# Editing a nanobody against a B12-binding domain-containing protein

The starting design is a 121-residue nanobody that sits on a B12-binding domain-containing protein from Eubacteriales, touching it with all three CDR loops and part of its framework. Every structure here is computed, and every gain or loss in binding is a prediction rather than a measurement.

Target sequence: MRKVLLGKLGLDAHWRGAAVVAKYLMDKGYEVVYVGNQTPEQMVESAIQEDPSLIGVSMLSGSHILLMSKFMQLLQDKEMKDIPVVLGGTIPKQDKAKLQELGVACVYTPGDSLDTLGDFISGINVNTVNS

Starting nanobody: QVQLVESGGGLVQAGGSLRLSCAASGFTDSIHRMHWYRQAPGKEREWVAAIGTRKGKTHYADSVKGRFTISRDNAKNTVYLQMNSLKPEDTAVYYCNVRAYSRYRGSRKYWGQGTQVTVSA

In silico complex, binder last:
């Protein structure tokens, strides 16, 4: 079973989408480790411990560039940047390109369906595990 | 054929030391990280330590910091766990785990069969 580490960066407790995404992924057969609200440092420590196939980050806009810059740098510093990172939340569409330059593999914004996210995650994983 | 074989477990008195080894063979893939996990009877498996293979960055669970050291022998494709100041709470089956990548098979995790460590009072 493919493991997904899912968490929220920052102090936002209002975004219920992470729980909906977690349920969606579990229904699709993924093992989901949901860690709630995390600092970038806490999220990296969870990634080290869980060694997931994918990291999902949920957050509101405002601090998304700053927090993701820190998080992606910490992943690189810890030799964990091989793990793909997806970001979802109320992210402005004009910021997608900058987030992808930081190394975020996919940015899911309002208006995107869960099936779009599911298709992307399946595409990452199709060629990775079959033994 | 890929294999991970742990060794070095045994019975030891509290305060003692053991050195675990995990020999990795049959890998044509790039090894990205090596981990040690442990599982005590009736408990869930827990993470103990990790080492990256490019720069050798090490990470430890709080319960073992300062007592356990993870290391890797570049020439032998072997990872070690030096366990000092052992406590009865360290009693568990210790498992080696490897994250590896190949273009044909993608990213995979491999597990060894485990080695028993028993720490008596």
């Amino acid at each position: 079973m493919r493991k997904v580490l899912l968490g929220k960066l920052g102090l936002d407790a209002h975004w219920r989408g992470a729980a909906v995404v977690a349920k969606y992924l579990m229904d699709k057969g993924y093992e989901v480790v949901y860690v709630g609200n995390q600092t970038p440092e806490q999220m990296v420590e969870s990634a080290i411990q869980e060694d997931p196939s994918l990291i999902g980050v949920s957050m509101l806009s405002g601090s998304h560039i700053l927090l993701m810059s820190k998080f992606m740098q910490l992943l690189q510093d810890k030799e964990m940047k091989d793990i793909p990172v997806v970001l979802g939340g109320t992210i402005p569409k004009q910021d997608k390109a900058k987030l992808q330059e930081l190394g975020v593999a996919c940015v899911y914004t309002p208006g995107d369906s869960l099936d779009t996210l599911g298709d992307f995650i399946s595409g990452i994983n199709v060629n990775t595990v079959n033994s | 054929q890929v294999q991970l074989v742990e060794s070095g477990g045994g019975l030891v008195q509290a305060g003692g030391s053991l050195r675990l080894s995990c020999a990795a063979s049959g890998f044509t893939d790039s090894i990205h990280r090596m981990h040690w996990y442990r599982q005590a009877p009736g408990k869930e498996r827990e993470w103990v330590a990790a080492i990256g293979t490019r720069k050798g960055k090490t990470h430890y669970a709080d319960s073992v910091k300062g007592r356990f050291t993870i290391s890797r022998d570049n020439a032998k494709n072997t990872v070690y766990l030096q366990m000092n100041s052992l406590k009865p709470e360290d009693t568990a089956v210790y498992y080696c785990n490897v994250r590896a990548y190949s273009r044909y098979r993608g990213s995979r995790k491999y597990w060894g069969q485990g080695t028993q460590v028993t720490v008596s009072a």

Numbering runs sequentially along each chain, not by an antibody scheme.

The target presents three acidic loop residues, Asp51, Glu79 and Asp82. In the binder's CDR1, Arg33 forms salt bridges with Asp51 and Asp82, while His32 rests against Asp82 and His35 against Asp51. The CDR2 backbone, from Arg54 to Lys57, hydrogen-bonds to the target's Glu79. From CDR3, Arg99 and Lys109 reach Asp51. Nearby, the binder's Trp47 and His59 lie against helical target residues Ile48, Gln49 and Lys78.

Each candidate is built on, and compared with, the best design so far, called the incumbent. All edits are in the binder.

## Lys55Gly/Ser107Ala

After Lys55Gly/Ser107Ala, does predicted binding go down?

Result: Yes, it goes down, and the incumbent stays. Lys55 lies against the target's Glu79 and hydrogen-bonds to it through the backbone. Gly55 keeps no stable contact, and binder residues 54, 56 and 57 lose their bonds to Glu79 too, perhaps because glycine loosens the loop. Ala107 in CDR3 only grazes the target's Arg2. A new salt bridge from the binder's Arg99 to Asp82 does not appear to compensate.

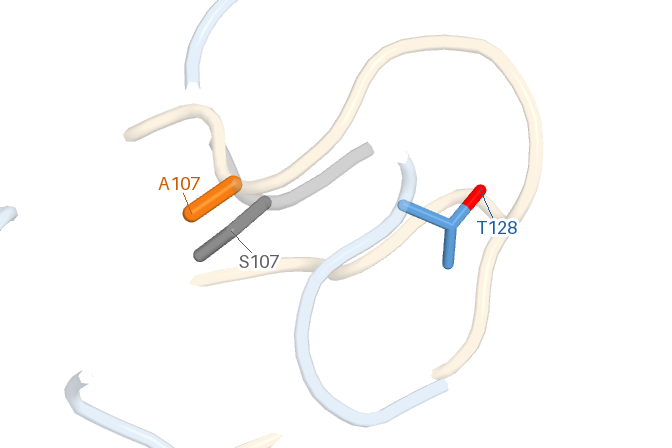
Ser107Ala near the target's Thr128, with the old side chain gray, the new one orange and target residues blue. Throughout, dashed lines are the polar contacts of just the one model drawn; the description keeps to bonds found in a majority of the models.

## His32Asp/Arg99Pro

Does His32Asp/Arg99Pro tend to improve or spoil modelled binding?

Result: It spoils it badly, leaving no reliable pose. Arg99 in the incumbent forms a salt bridge with the target's Asp51 and hydrogen-bonds to the backbone of Asp51 and Pro52. Proline can do neither, and Asp32 would put a negative charge beside the target's Asp82. Either edit could be responsible.

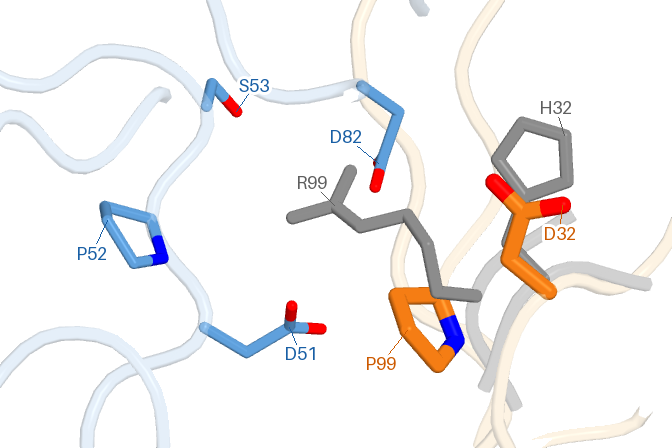
His32Asp/Arg99Pro laid onto the earlier design's pose, with the target's Asp51, Pro52, Ser53 and Asp82.

## Arg33His/Arg108Asn

What is the expected binding outcome of Arg33His/Arg108Asn?

Result: Probably much weaker binding, with no dependable placement on the target. Besides its salt bridges, Arg33 bonds to the backbone of the target's Glu79 and lies against Met80. Histidine is shorter and mostly uncharged, so it is unlikely to span these partners. Arg108 has no lasting contact to lose, making position 33 the likelier cause.

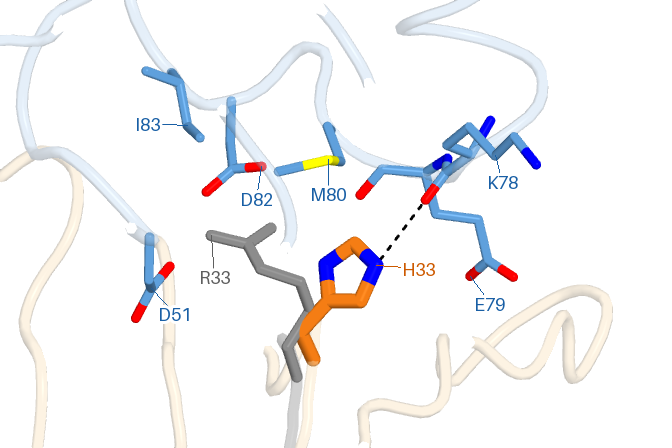
Arg33His with the target's Asp51, Glu79, Met80 and Asp82.

## Arg99Val/Arg108His

With Arg99Val/Arg108His, does computed binding fall?

Result: Yes, steeply, and the pose becomes uncertain. Valine has neither the charge to pair with the target's Asp51 nor side-chain donors for the backbone of Asp51 and Pro52. Losing these Arg99 interactions plausibly matters more than replacing the unengaged Arg108.

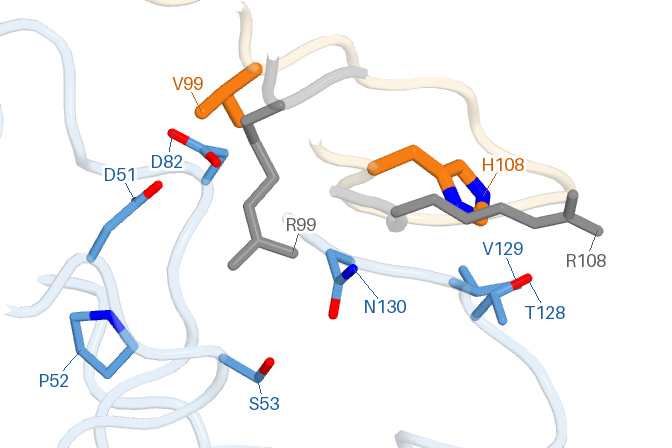
Arg99Val/Arg108His with target residues including Asp51, Pro52, Asp82 and Thr128.

## Arg54Tyr/Gly56Arg

Is Arg54Tyr/Gly56Arg predicted to help or harm binding?

Result: It is predicted to harm it. Tyr54 keeps the backbone bond to the target's Glu79 and adds side-chain contact. Arg56, however, loses the bond that glycine makes and only brushes Glu79, despite its opposite charge. This turn may need glycine's backbone freedom. The binder's Ser107 gains a backbone bond with the target's Asn127, but the incumbent stays.

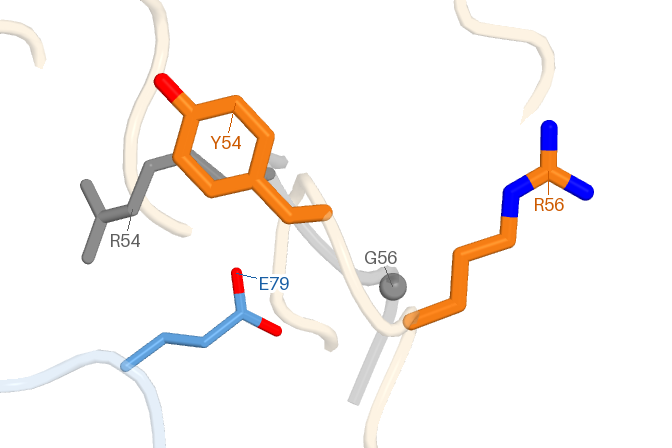
Arg54Tyr/Gly56Arg beside the target's Glu79.

## Gly56Pro/Gly106Val

What should we expect for binding after Gly56Pro/Gly106Val?

Result: Probably diminished binding. Proline has no backbone NH, so it cannot donate Gly56's hydrogen bond to the target's Glu79. The binder's Lys57 also loses its bond, Lys55 its packing on Glu79, and His32 its contact with Asp82. In CDR3, Gly106 skims the target's Asn127, and Val106 does little more, also skimming Thr128. Disruption of the CDR2 turn seems the better explanation.

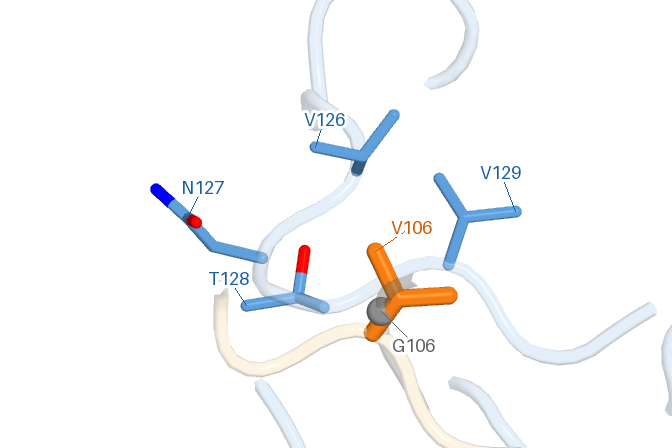
Gly106Val with the target's Val126, Asn127, Thr128 and Val129.

## Lys55Tyr/Arg108Lys

Does predicted binding drop after Lys55Tyr/Arg108Lys?

Result: Yes, it drops. Tyr55 preserves both the backbone bond and the packing against the target's Glu79, position 108 stays unengaged, and the binder's Arg99 gains packing on Asp51. The contacts do not explain the loss, although removing a positive charge near Glu79 may contribute.

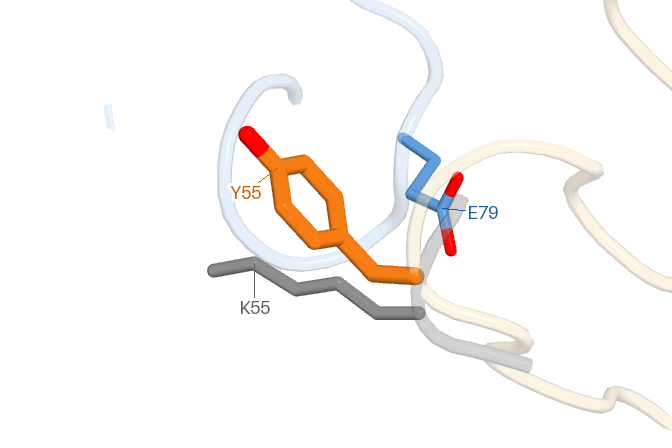
Lys55Tyr beside the target's Glu79.

## His32Arg/His35Trp

Does His32Arg/His35Trp improve or spoil the computed binding?

Result: It spoils it considerably, and the nanobody shifts. Arg32 has only glancing contact with the target's Glu79 and Asp82. Trp35 lies against Ile48 and Met80, whereas His35 lies against Asp51.

The binder's Tyr37, Trp47 and His59 gain hydrogen bonds to the target's Ile48, Gln49 and Lys78, respectively, but Lys55, Gly56 and Lys57 give up contacts with Glu79. Tryptophan may be too bulky for the original fit, though Arg32 could share the blame.

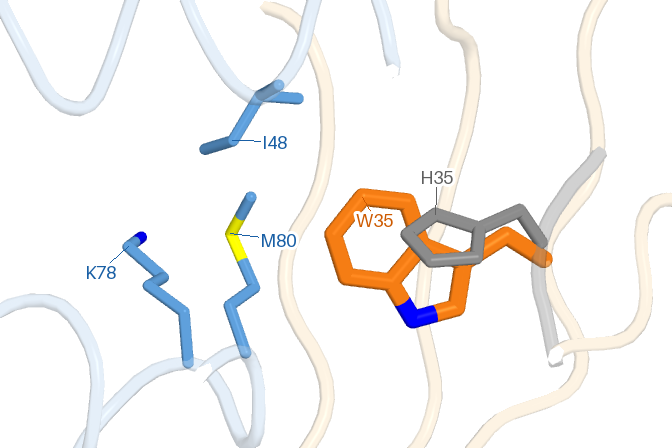
His35Trp, with the old binder laid onto the new pose, beside the target's Ile48, Lys78 and Met80.

## His35Lys/His59Val

What binding outcome is expected from His35Lys/His59Val?

Result: Probably a large loss, with no trustworthy pose. Lysine might seem a good partner for the target's Asp51, but it replaces a compact ring with a flexible charged chain in an area already served by Arg33 and Arg99. Val59 may be too short to keep His59's contacts with the target's Ile48 and Lys78. The two effects cannot be separated.

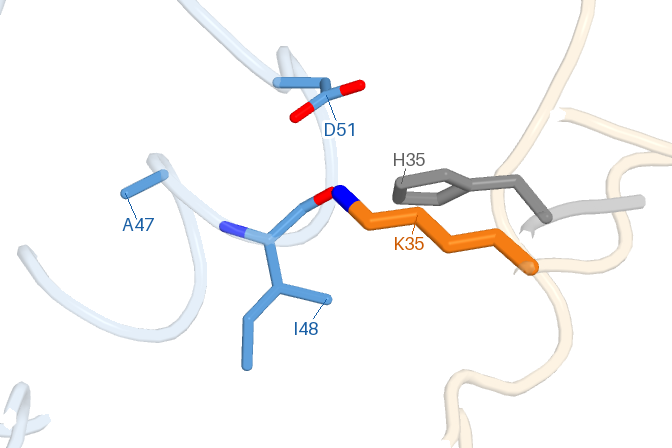
His35Lys with the target's Ala47, Ile48 and Asp51.

## Arg33Lys/Gly106Ser

After Arg33Lys/Gly106Ser, is modelled binding lower?

Result: Yes, far lower, and no convincing pose emerges. Lysine keeps the charge but lacks arginine's broad guanidinium group, which can bond in several directions. Holding the target's Asp51, Asp82 and Glu79 backbone together probably takes that shape. Gly106 is marginal to the interface, although serine could alter CDR3.

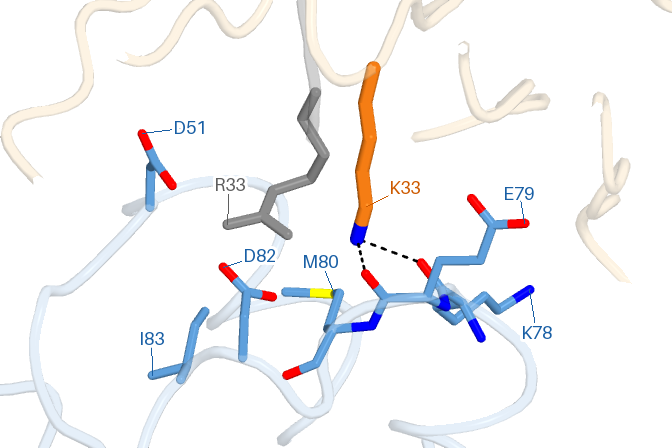
Arg33Lys with the target's Asp51, Glu79, Met80 and Asp82.

## Lys55Asn/Arg108Lys

Does Lys55Asn/Arg108Lys tend to strengthen or weaken predicted binding?

Result: It weakens it greatly, leaving the pose unresolved. This candidate differs from Lys55Tyr/Arg108Lys only at position 55, so asparagine accounts for the extra loss. A larger side chain lying along the target's Glu79 may steady the loop, which would also fit the loss of contacts with Gly55.

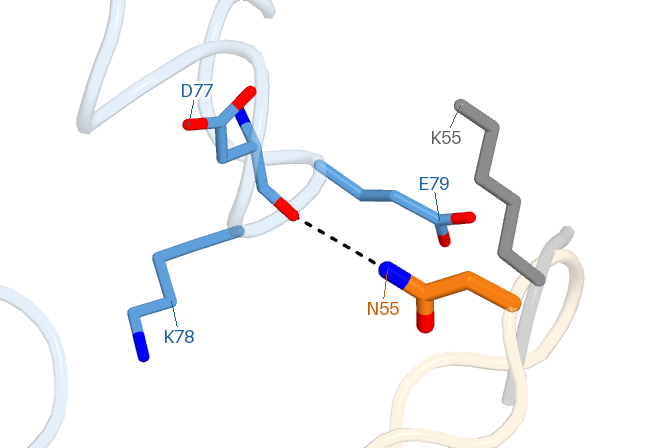
Lys55Asn with the target's Asp77, Lys78 and Glu79.

## Lys57Arg/Arg108His

What is the likely effect of Lys57Arg/Arg108His on binding?

Result: Binding is predicted to diminish. Arg57 keeps lysine's backbone bond and packing with the target's Glu79 and adds a hydrogen bond to the Asp77 backbone. His108, like Arg108, makes no lasting contact. Nothing in these contacts accounts for the decline, and the starting design remains the incumbent.

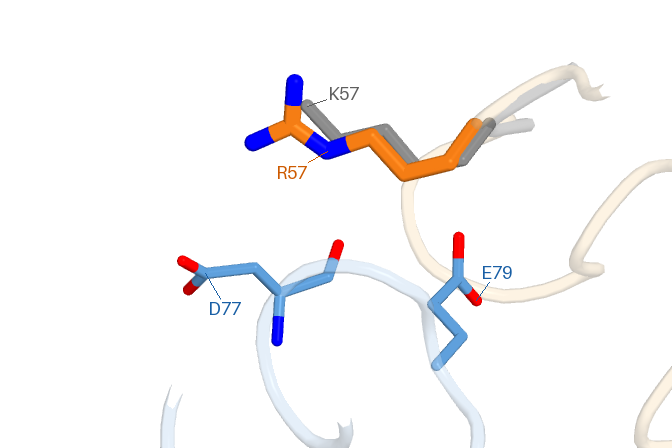
Lys57Arg with the target's Asp77 and Glu79.

## Tyr104Glu/Lys109Arg

Does computed binding go down with Tyr104Glu/Lys109Arg?

Result: No, it goes up instead, and both edits enter the new incumbent. Arg109 retains lysine's packing on the target's Asp51 and adds a hydrogen bond to the Glu50 backbone, though it comes near the like-charged Lys3. The binder's Arg33 and Arg99 now pack against Asp51 as well. Position 104 has no stable contact before or after. A closer fit around Asp51 is a plausible reason, but neither edit is tested alone.

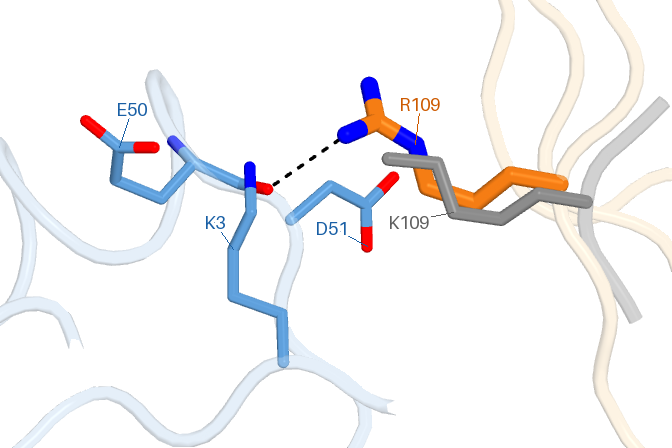
Lys109Arg with the target's Lys3, Glu50 and Asp51.

## Arg33Ile/Arg109Asn

Is Arg33Ile/Arg109Asn expected to improve or spoil binding?

Result: It is expected to spoil it severely, with no reliable pose, so the incumbent stays. Isoleucine cannot make Arg33's salt bridges to the target's Asp51 and Asp82, and asparagine is probably too short for Arg109's bond to the Glu50 backbone. Two positive charges leave this acidic patch at once.

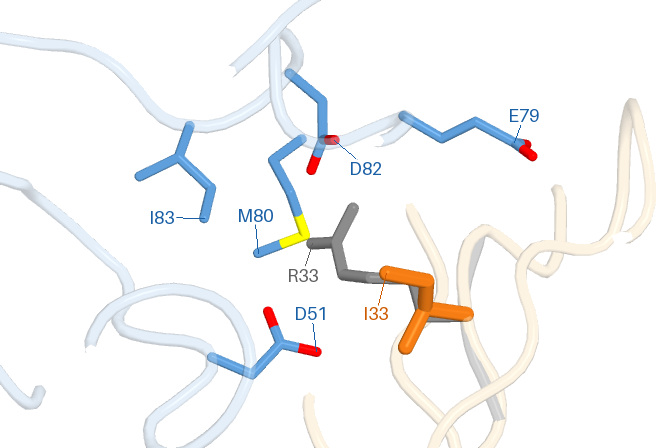
Arg33Ile laid onto the earlier design's pose, with the target's Asp51, Glu79, Met80, Asp82 and Ile83.

## His32Leu/Lys57Thr

What is the expected binding outcome of His32Leu/Lys57Thr?

Result: Probably improved binding, and both edits are carried forward. Thr57 keeps the backbone bond and packing with the target's Glu79 and adds a side-chain hydrogen bond to it. A short hydroxyl-bearing residue seems well placed to join the backbone donors there. Leu32 still rests against the target's Asp82 but gives up a hydrogen bond that His32 makes in the preceding incumbent. The gain belongs to the pair.

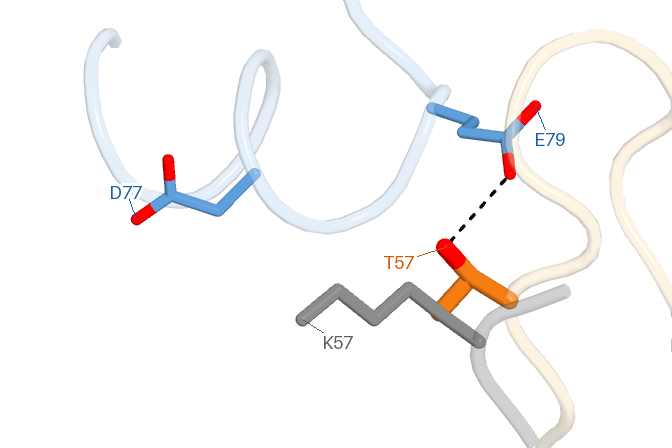
Lys57Thr with the target's Asp77 and Glu79.

## Arg99Ile/Arg105Thr

After Arg99Ile/Arg105Thr, does predicted binding decline?

Result: Yes, sharply, and the nanobody moves on the target, so the incumbent stays. Ile99 still touches the target's Asp51 but loses the salt bridge and the backbone bonds to Asp51 and Pro52. Thr105, replacing an unengaged arginine, merely grazes the target's Asn125 and Asn127. Together with the proline and valine candidates, this suggests that position 99 needs arginine's polar interactions.

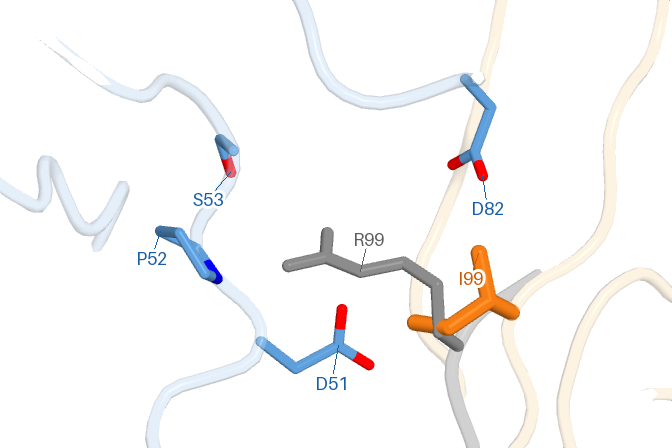
Arg99Ile with the target's Asp51, Pro52, Ser53 and Asp82.

## The resulting design

The best design carries His32Leu/Lys57Thr/Tyr104Glu/Lys109Arg. Its predicted binding is far better than the start's, and its interface is modelled with confidence.

Final nanobody: QVQLVESGGGLVQAGGSLRLSCAASGFTDSILRMHWYRQAPGKEREWVAAIGTRKGTTHYADSVKGRFTISRDNAKNTVYLQMNSLKPEDTAVYYCNVRAYSRERGSRRYWGQGTQVTVSA

Several unedited binder residues also contribute in this model. His35 hydrogen-bonds to the target's Asp51, Tyr37 to the Gln49 backbone, and the Thr53 backbone to Glu79, while Tyr101 lies against Thr128.

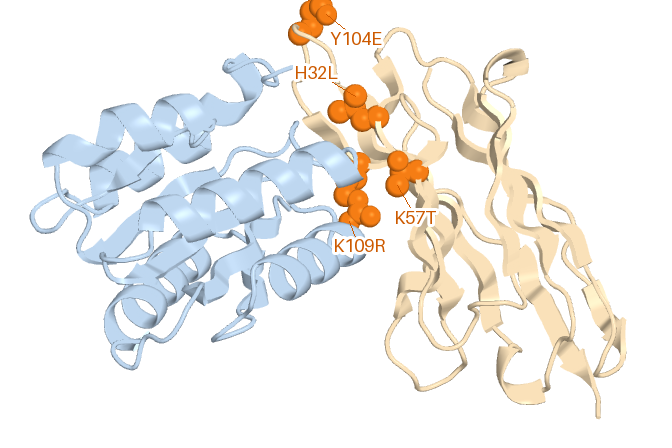
The whole final complex, with the target pale blue, the binder pale orange and side chains that differ from the start as orange spheres.

## What this target wants

Around the target's Asp51 and Asp82, the predictions favor arginine at binder positions 33 and 99, where it combines salt bridges with bonds to the target backbone. Every candidate replacing either fares far worse, even with lysine at 33. Arg109, compact His35 and uncharged Leu32 complete the favored arrangement, with Trp47 and His59 against the neighboring helices.

At the target's Glu79, they favor a CDR2 turn that offers its backbone donors, with lysine at 55, glycine at 56 and threonine at 57.

They disfavor acid at 32, tryptophan or lysine at 35, and proline or arginine at 56, and light contacts from the CDR3 tip do not rescue losses elsewhere. Because the edits come in pairs, these preferences for single positions remain inferences.